Fitting a minibinder to ribose-5-phosphate isomerase B

A phenylalanine in a glycine-flanked loop is the landmark of our site on bacterial ribose-5-phosphate isomerase B. Near it lie prolines, alanines and several acidic side chains, and across them sits a helical minibinder of 64 residues. Every structure and outcome here is a computer prediction, untested by experiment.

The target: MKIIMGADPAGFELKNAIKADLLKKGYDITDIDPEAPVLFQEAAVAVAQGVQSREYDRGIAICGTGMGVSIICNKHRGVYAALCESLYQARRAKAVNNTNVLCMGGFIIGNEMGIEMANAWLEAEHMSGLTPEMARIVEKEYDQLVEFEKTVYPNEEGQQ

The starting binder: EAEWQKQGFDSRKEFGLVLEKYVLQFRDAYRARRRGEISQEEAERRERAIAKAMEEELERYRRR

Modelled complex:
């Protein structure tokens, strides 16, 4: 699993805390700038494009509230970003909605909670930990989401 | 022209680090207010002081 990470000034500390934990666990991490934060638009675009192109399997984008990066990531076709503020949401965002980008707010989420959330989201797979009945429902709902997306931006190809 | 260039910085990395220095102070004021450790008036006072310090430093870069 190849992971891309990015953060603005408000998310940089949280990004580094999460990255350090994930590297210790042997994850394959690309950090868009390990030495300094970028602007939130730059972080979100780099993460979203990395996932959209399938160069990376998942992305993590962090700003002050997480809203700015989630908005920008979700403007990229095939990118399904989850803004999470709890461990429950982080686990469910992958298991239920098959999200491929995790977004968090560095003002909102402390380092220890952010580490737990990132691990829960990365350890989850689509439909994991669900009953067979719920798994069929969420699989169908994801297929419907993918089809719905085609109606929102029907002719947007190669957008950067 | 990138934002860091418009602001008179020679480096995108330096620009990001200068911004982070002040953003972390805003975050700390926000968290202190949220936890009830300071009043709204004190949080606003801190935020005004942080904003002033940030603008003074950014202005020094723009004058280079």
């Amino acid at each position: 699993m190849k992971i891309i990470m990015g953060a603005d000034p408000a998310g940089f500390e949280l990004k580094n805390a999460i990255k350090a934990d994930l590297l210790k666990k042997g994850y394959d991490i690309t950090d868009i700038d390990p030495e300094a934060p970028v602007l939130f638009q730059e972080a979100a675009v780099a993460v979203a494009q990395g996932v959209q192109s399938r160069e990376y399997d998942r992305g993590i984008a962090i700003c002050g509230t997480g809203m700015g990066v989630s908005i920008i990531c979700n403007k990229h076709r095939g990118v399904y970003a989850a803004l999470c503020e709890s461990l429950y949401q982080a686990r469910r965002a992958k298991a239920v909605n098959n999200t491929n980008v995790l977004c968090m707010g560095g003002f909102i989420i402390g380092n220890e909670m952010g580490i737990e959330m990132a691990n829960a989201w990365l350890e989850a797979e689509h439909m994991s930990g669900l009953t067979p009945e719920m798994a069929r429902i969420v699989e169908k709902e994801y297929d419907q989401l993918v089809e719905f997306e085609k109606t929102v931006y029907p002719n947007e190809e190669g957008q950067q | 022209e990138a934002e860091w260039q418009k602001q008179g910085f020679d480096s995108r990395k330096e620009f990001g680090l200068v911004l982070e220095k002040y953003v972390l102070q805003f975050r700390d004021a926000y968290r202190a207010r949220r936890r009830g450790e300071i009043s709204q008036e004190e949080a606003e006072r801190r935020e005004r002081a942080i904003a002033k310090a940030m603008e003074e430093e950014l202005e020094r870069y723009r004058r280079r």

That phenylalanine is the target's F107. The binder's second helix runs from the target's D33, E35 and A36, past P9, A10, F12 and E13, to the F107 loop. Each mutant is built on the best design so far, the incumbent, and compared with it. Swaps always name binder residues.

Mutant 1 is E20D+R27E. The binder's E20 rests on the target's P9 and F12, while R27 lies against F107 and forms a salt bridge with the target's E13. Computed binding goes down sharply. The model finds no reliable placement for this mutant. Putting an acid opposite E13 probably turns attraction into repulsion, though the shorter side chain at 20 may also matter.

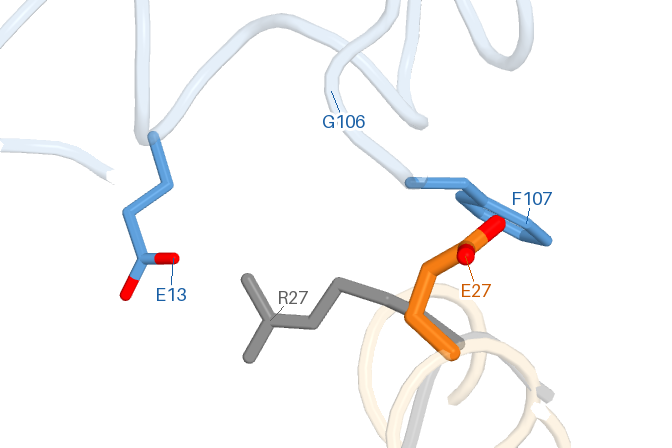
R27E overlaid on the earlier pose, with the old side chain in gray, the new one in orange and the target's E13, G106 and F107 in blue. These views use one predicted model apiece and draw its polar contacts as dashes; the description keeps to bonds found in a majority of the models.

Mutant 2, E3L+E20Q+R31K, again alters E20, along with E3, which touches the target's L39, and R31, which hydrogen-bonds to the backbone of the target's G106 and F107. It is inferior by the score, and its position is uncertain. Lysine may not reproduce arginine's hydrogen bonds, but the three swaps cannot be separated.

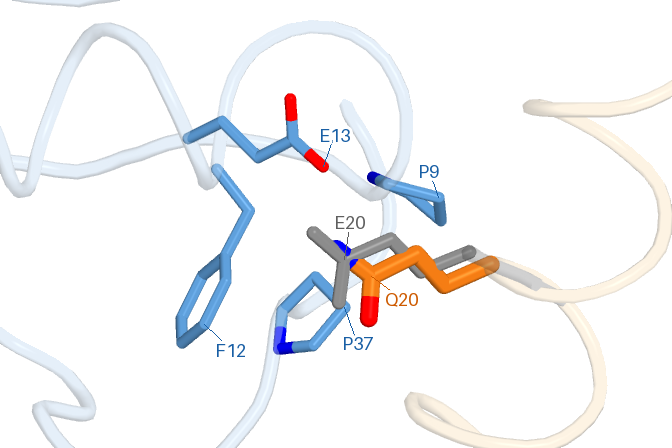
E20Q beside the target's P9, F12, E13 and P37.

Mutant 3 is K13E+R27Y. The binder's K13 pairs with the target's D33 and E35 and leans on A36; R27 pairs with the target's E13. This one is expected to be a much weaker binder. No dependable pose emerges, plausibly because two positive charges facing acids are gone and one has become negative.

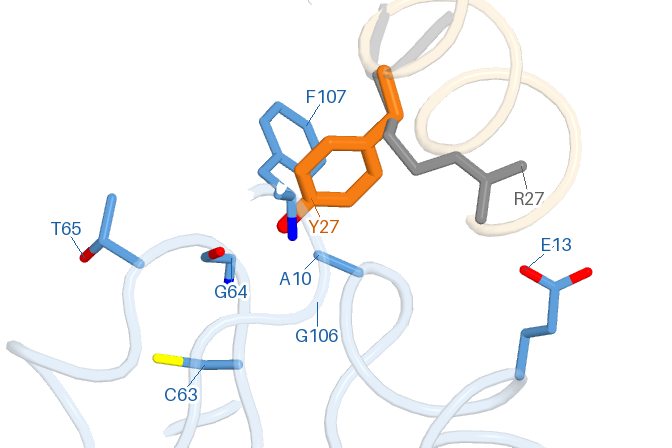
R27Y on the earlier pose, among the target's A10, E13, G106 and F107.

Mutant 4, R31F+R63N, replaces the arginine bonded to the target's G106 and F107 backbone, and a third-helix arginine with no lasting target contact. The pair is predicted to diminish binding greatly. Phenylalanine cannot supply those hydrogen bonds, but without a trustworthy pose the cause stays open.

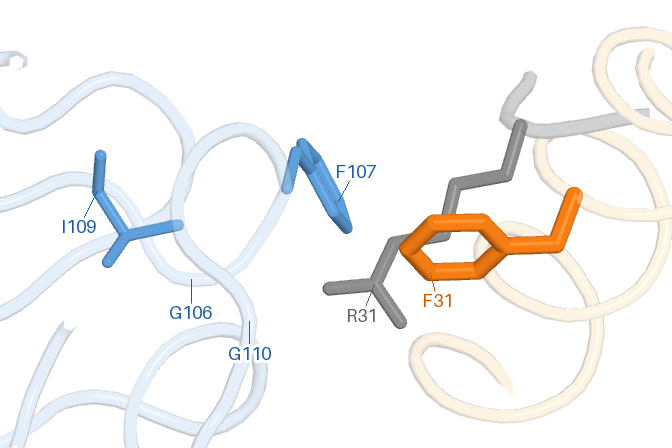
R31F beside the target's G106, F107, I109 and G110.

Mutant 5 is F15Y+R27P. The binder's F15 only grazes the target's L39, whereas R27 engages E13 and F107. The modelled interface deteriorates badly, leaving no clear docking position. Proline removes the charge and tends to break a helix, making it the likelier cause.

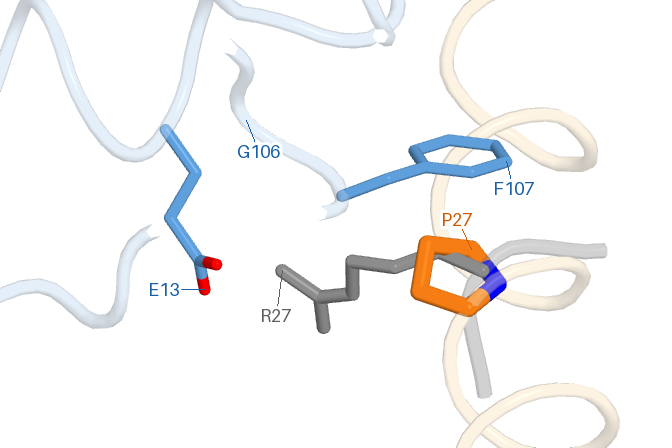
R27P superimposed on the earlier pose, near the target's E13, G106 and F107.

Mutant 6 combines R12Y+L19I+R34I. The binder's R12 forms a salt bridge with the target's D33, L19 sits on P9, and R34 brushes F107 and I108. By the score it is far inferior, and the model cannot settle where it sits. Losing the salt bridge may contribute, as may placing two β-branched residues in a helix.

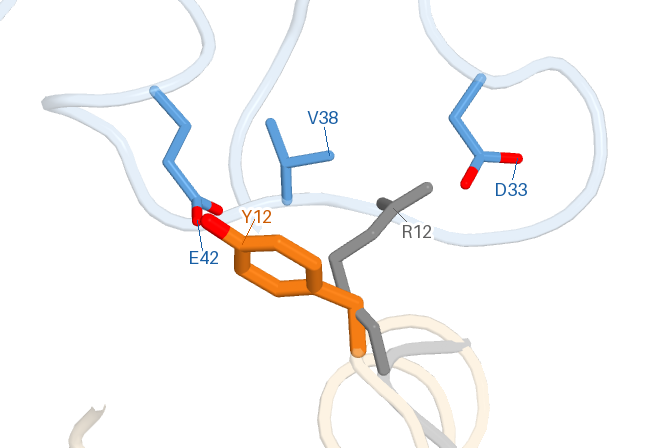
R12Y on the earlier pose, with the target's D33, V38 and E42.

Mutant 7 is E20L+V23F. The binder's E20 lies on the target's P9 and F12, and V23 touches P9, A10 and F107. Computed binding goes up substantially, and this becomes the incumbent. L20 keeps P9 and F12 and adds P37, while F23 covers P9 and A10. This patch is nonpolar, so trading a carboxylate for leucine and enlarging its neighbour probably buries it better. We cannot divide the credit.

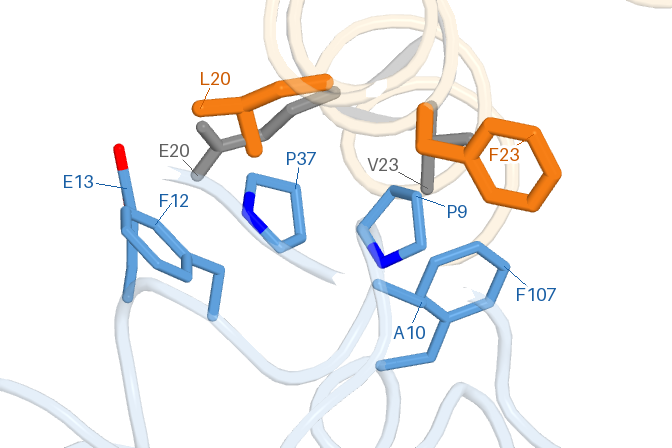
E20L+V23F with the target's P9, A10, F12, E13, P37 and F107.

Mutant 8 is G16D+L17I+R27L. The binder's G16 just reaches the target's P37, L17 rests on A36, and R27 still pairs with the target's E13. We get what is predicted to be a far weaker binder, with no convincing pose. Leucine cannot make the salt bridge, and aspartate may crowd P37.

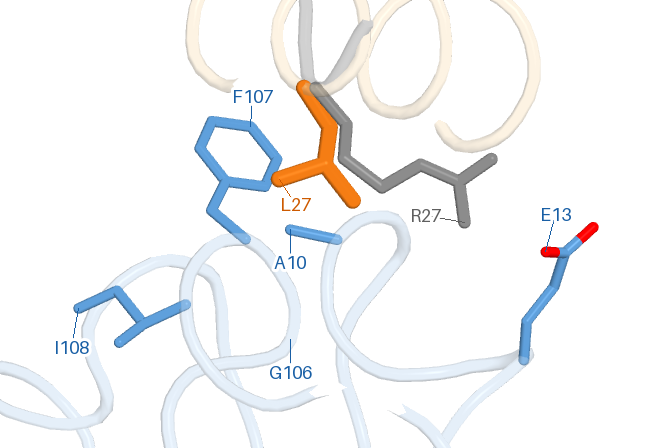
R27L overlaid on the earlier pose, near the target's A10, E13, G106, F107 and I108.

Mutant 9, R31L+R34N, changes the arginine bonded to the target's G106 and F107 backbone and the one skimming I108. Computed binding goes down steeply, and the placement becomes unreliable. Lost hydrogen bonds are a possible reason, but we have no new contacts to inspect.

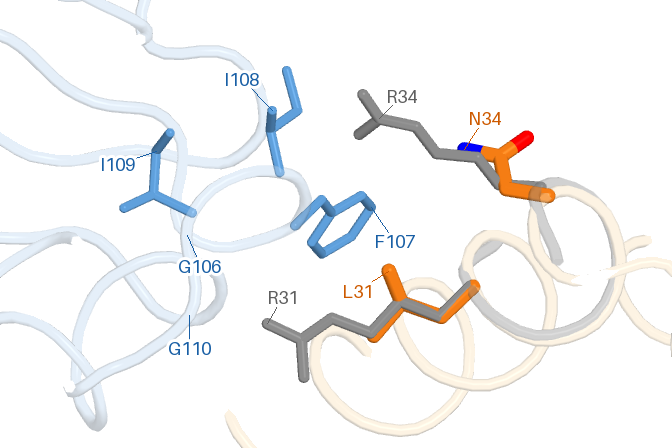
R31L+R34N on the earlier pose, along the target's loop from G106 to G110.

Mutant 10 is L17F+F23Y. The binder's L17 touches the target's A36, and F23 touches P9 and A10. The result is far inferior by the score. Both new rings keep the same partners, so the contacts do not explain it. Perhaps the tyrosine hydroxyl suits a nonpolar patch poorly, or phenylalanine is too bulky at 17.

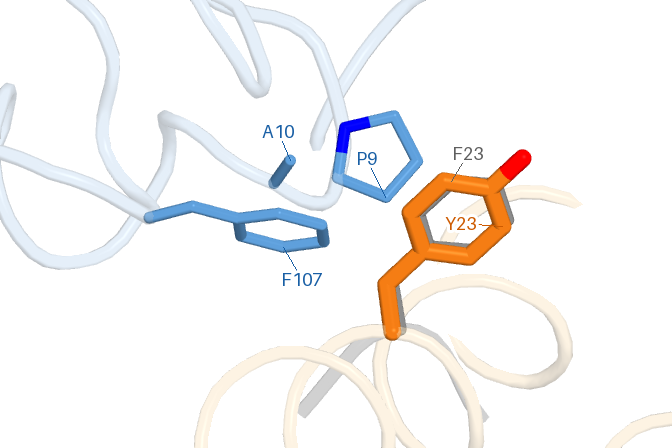
F23Y against the target's P9, A10 and F107.

Mutant 11 is R31L+R34N+A43L. It replaces the same two arginines beside the target's F107 loop, plus a third-helix alanine with no regular target contact. The modelled interface improves, and all three swaps enter the incumbent. L31 lies against the target's I108 and G110, and N34 hydrogen-bonds to the F107 backbone. The binder's F23 now reaches F107, and R27 touches G106 and bonds to its backbone.

Only A43L separates this from mutant 9, so it makes the difference in this setting. Yet L43 has no steady hold on the target either. It may support the binder's own fold, though the contacts cannot tell us.

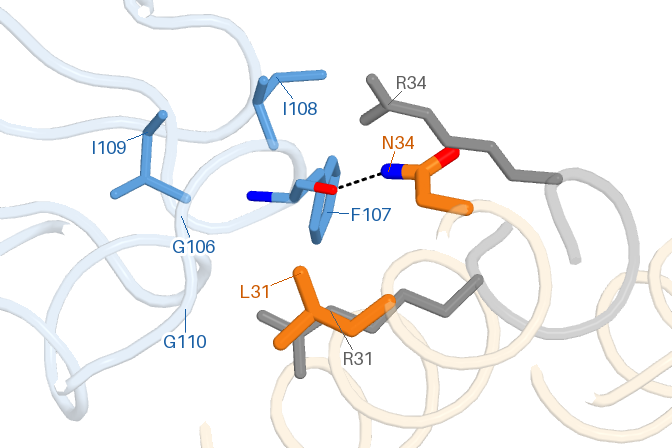
R31L+R34N beside the target's G106, F107, I108, I109 and G110.

Mutant 12 is L20A+L24F. The binder's L20 spans the target's P9, F12 and P37, and L24 leans on E13. These swaps are predicted to diminish binding severely. A20 retains only P37, while F24 stays on E13. The binder's R12 gains a hydrogen bond to the P37 backbone, but R27 loses its salt bridge and N34 its backbone bond. Alanine probably leaves the patch underfilled, and the new ring may displace R27.

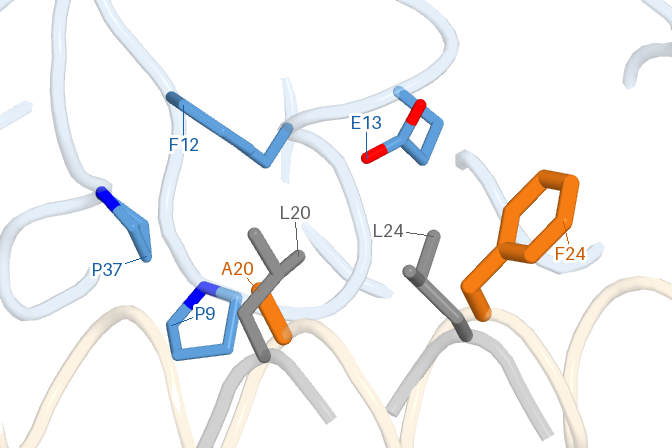
L20A+L24F with the target's P9, F12, E13 and P37.

Mutant 13 is F26M+R63N. The binder's F26 sits against the target's F107, and R63 makes no persistent target contact. This is expected to be a stronger binder, and it takes over as incumbent. M26 keeps the F107 contact, and R27 now also touches the target's L14. Flexible methionine may fit the ring more comfortably, although N63, still without a steady contact, could help indirectly.

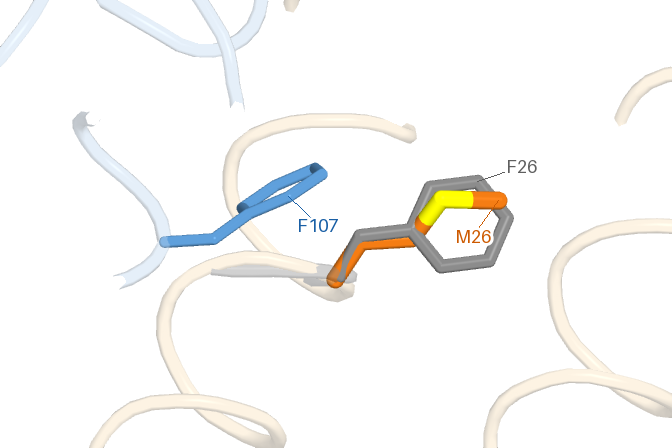
F26M next to the target's F107.

Mutant 14, R12L+F23M, replaces the binder's partner for the target's D33 and the ring that covers P9, A10 and F107. The modelled interface deteriorates greatly, and no credible pose remains. Either the missing salt bridge or the loss of a broad, rigid ring could be responsible.

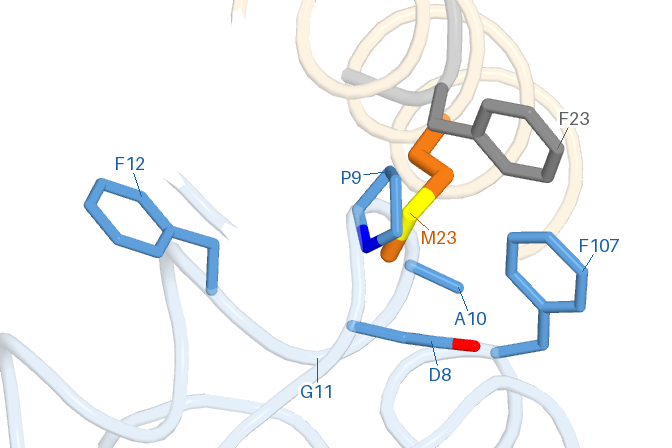
F23M superimposed on the earlier pose, with the target's P9, A10, F12 and F107.

Mutant 15 is K13T+N34I. The binder's K13 touches the target's E35 and A36 and forms a salt bridge with E35; N34 bonds to the F107 backbone. Computed binding goes down a long way, and the binder shifts. T13 hydrogen-bonds to the target's D33, R12 bonds to the I32 backbone, and I34 makes no lasting contact. The binder's L19 and L20 leave P9, L19 moving to L39, and L24 leaves the target's E13. Changing polar anchors at both ends seems to let the helix slide.

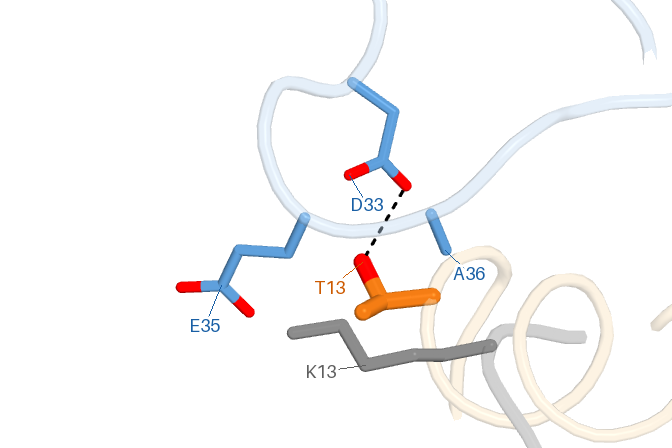
K13T near the target's D33, E35 and A36.

Mutant 16 is L17E+L24G+R27Y. The binder's L17 and L24 rest on the target's A36 and E13. R27 by now pairs with E13, touches L14, G106 and F107, and hydrogen-bonds to N111 and the backbone of G106 and I109. The mutant is far inferior by the score and cannot be placed with confidence. Tyrosine is unlikely to rebuild that network, glycine tends to loosen a helix, and glutamate approaches an acidic loop.

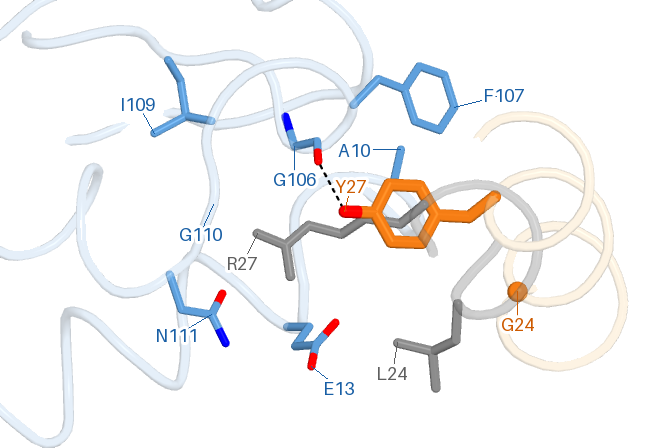
R27Y+L24G with the target's A10, E13, G106, F107, I109, G110 and N111.

Mutant 17, L19V+R27K, shortens the binder's leucine on the target's P9 and changes the arginine linking E13 to the F107 loop. It is expected to be a much weaker binder. V19 still touches P9. K27 keeps the salt bridge, the F107 contact and the N111 bond, but lacks the L14 contact and the backbone bonds to G106 and I109. N34 loses its bond too. Charge alone appears insufficient: arginine's guanidinium can donate hydrogen bonds in several directions. Valine may share the blame.

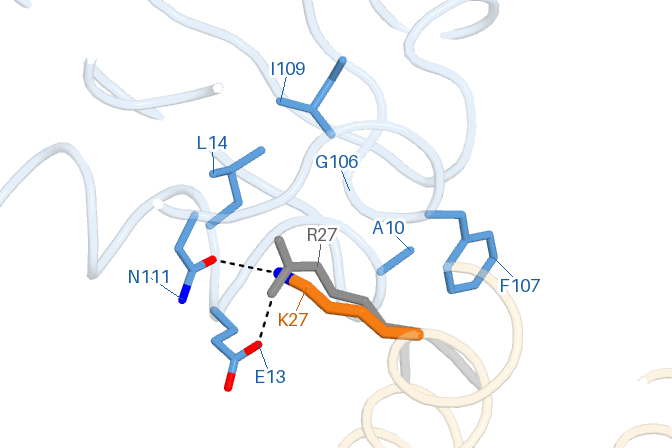
R27K among the target's A10, E13, L14, G106, F107, I109 and N111.

The best design overall is mutant 13, carrying E20L+V23F+F26M+R31L+R34N+A43L+R63N. It is far superior to the start by the score, and its interface is predicted with confidence.

Its sequence: EAEWQKQGFDSRKEFGLVLLKYFLQMRDAYLARNRGEISQEELERRERAIAKAMEEELERYRNR

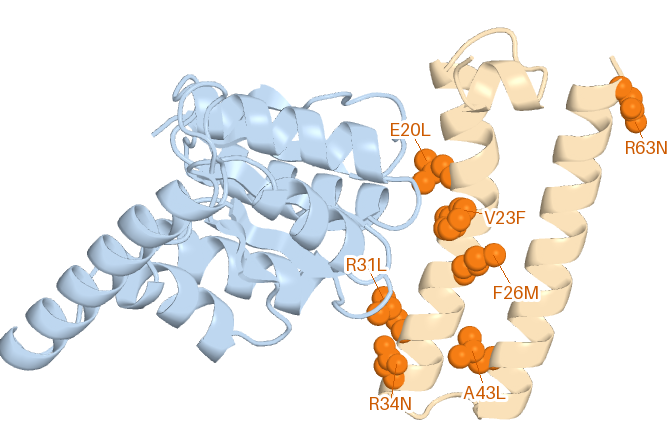
The final complex, with the target in pale blue, the binder in pale orange and side chains that differ from the start as orange spheres.

So what does this target want? The predictions favor a helix with a nonpolar middle and polar anchors on either side. Leucines at binder positions 19 and 20 and phenylalanine at 23 cover the target's patch around P9, A10, F12 and P37, with leucines at 17 and 24 alongside. The binder's M26 and Y30 rest on the target's F107. Leucine at 31 and asparagine at 34 suit that loop, but were favored only with leucine at 43.

The predictions also favor arginine at binder position 27, tying the target's E13 to the loop backbone, and positive side chains at 12 and 13, facing D33 and E35. Every mutant that replaced one of these three fared far worse, though always with other swaps present. With the same caution, the models argue against acids facing the target's acids, a small or polar side chain at 20, tyrosine or methionine at 23, and proline or glycine substitutions within the binding helix.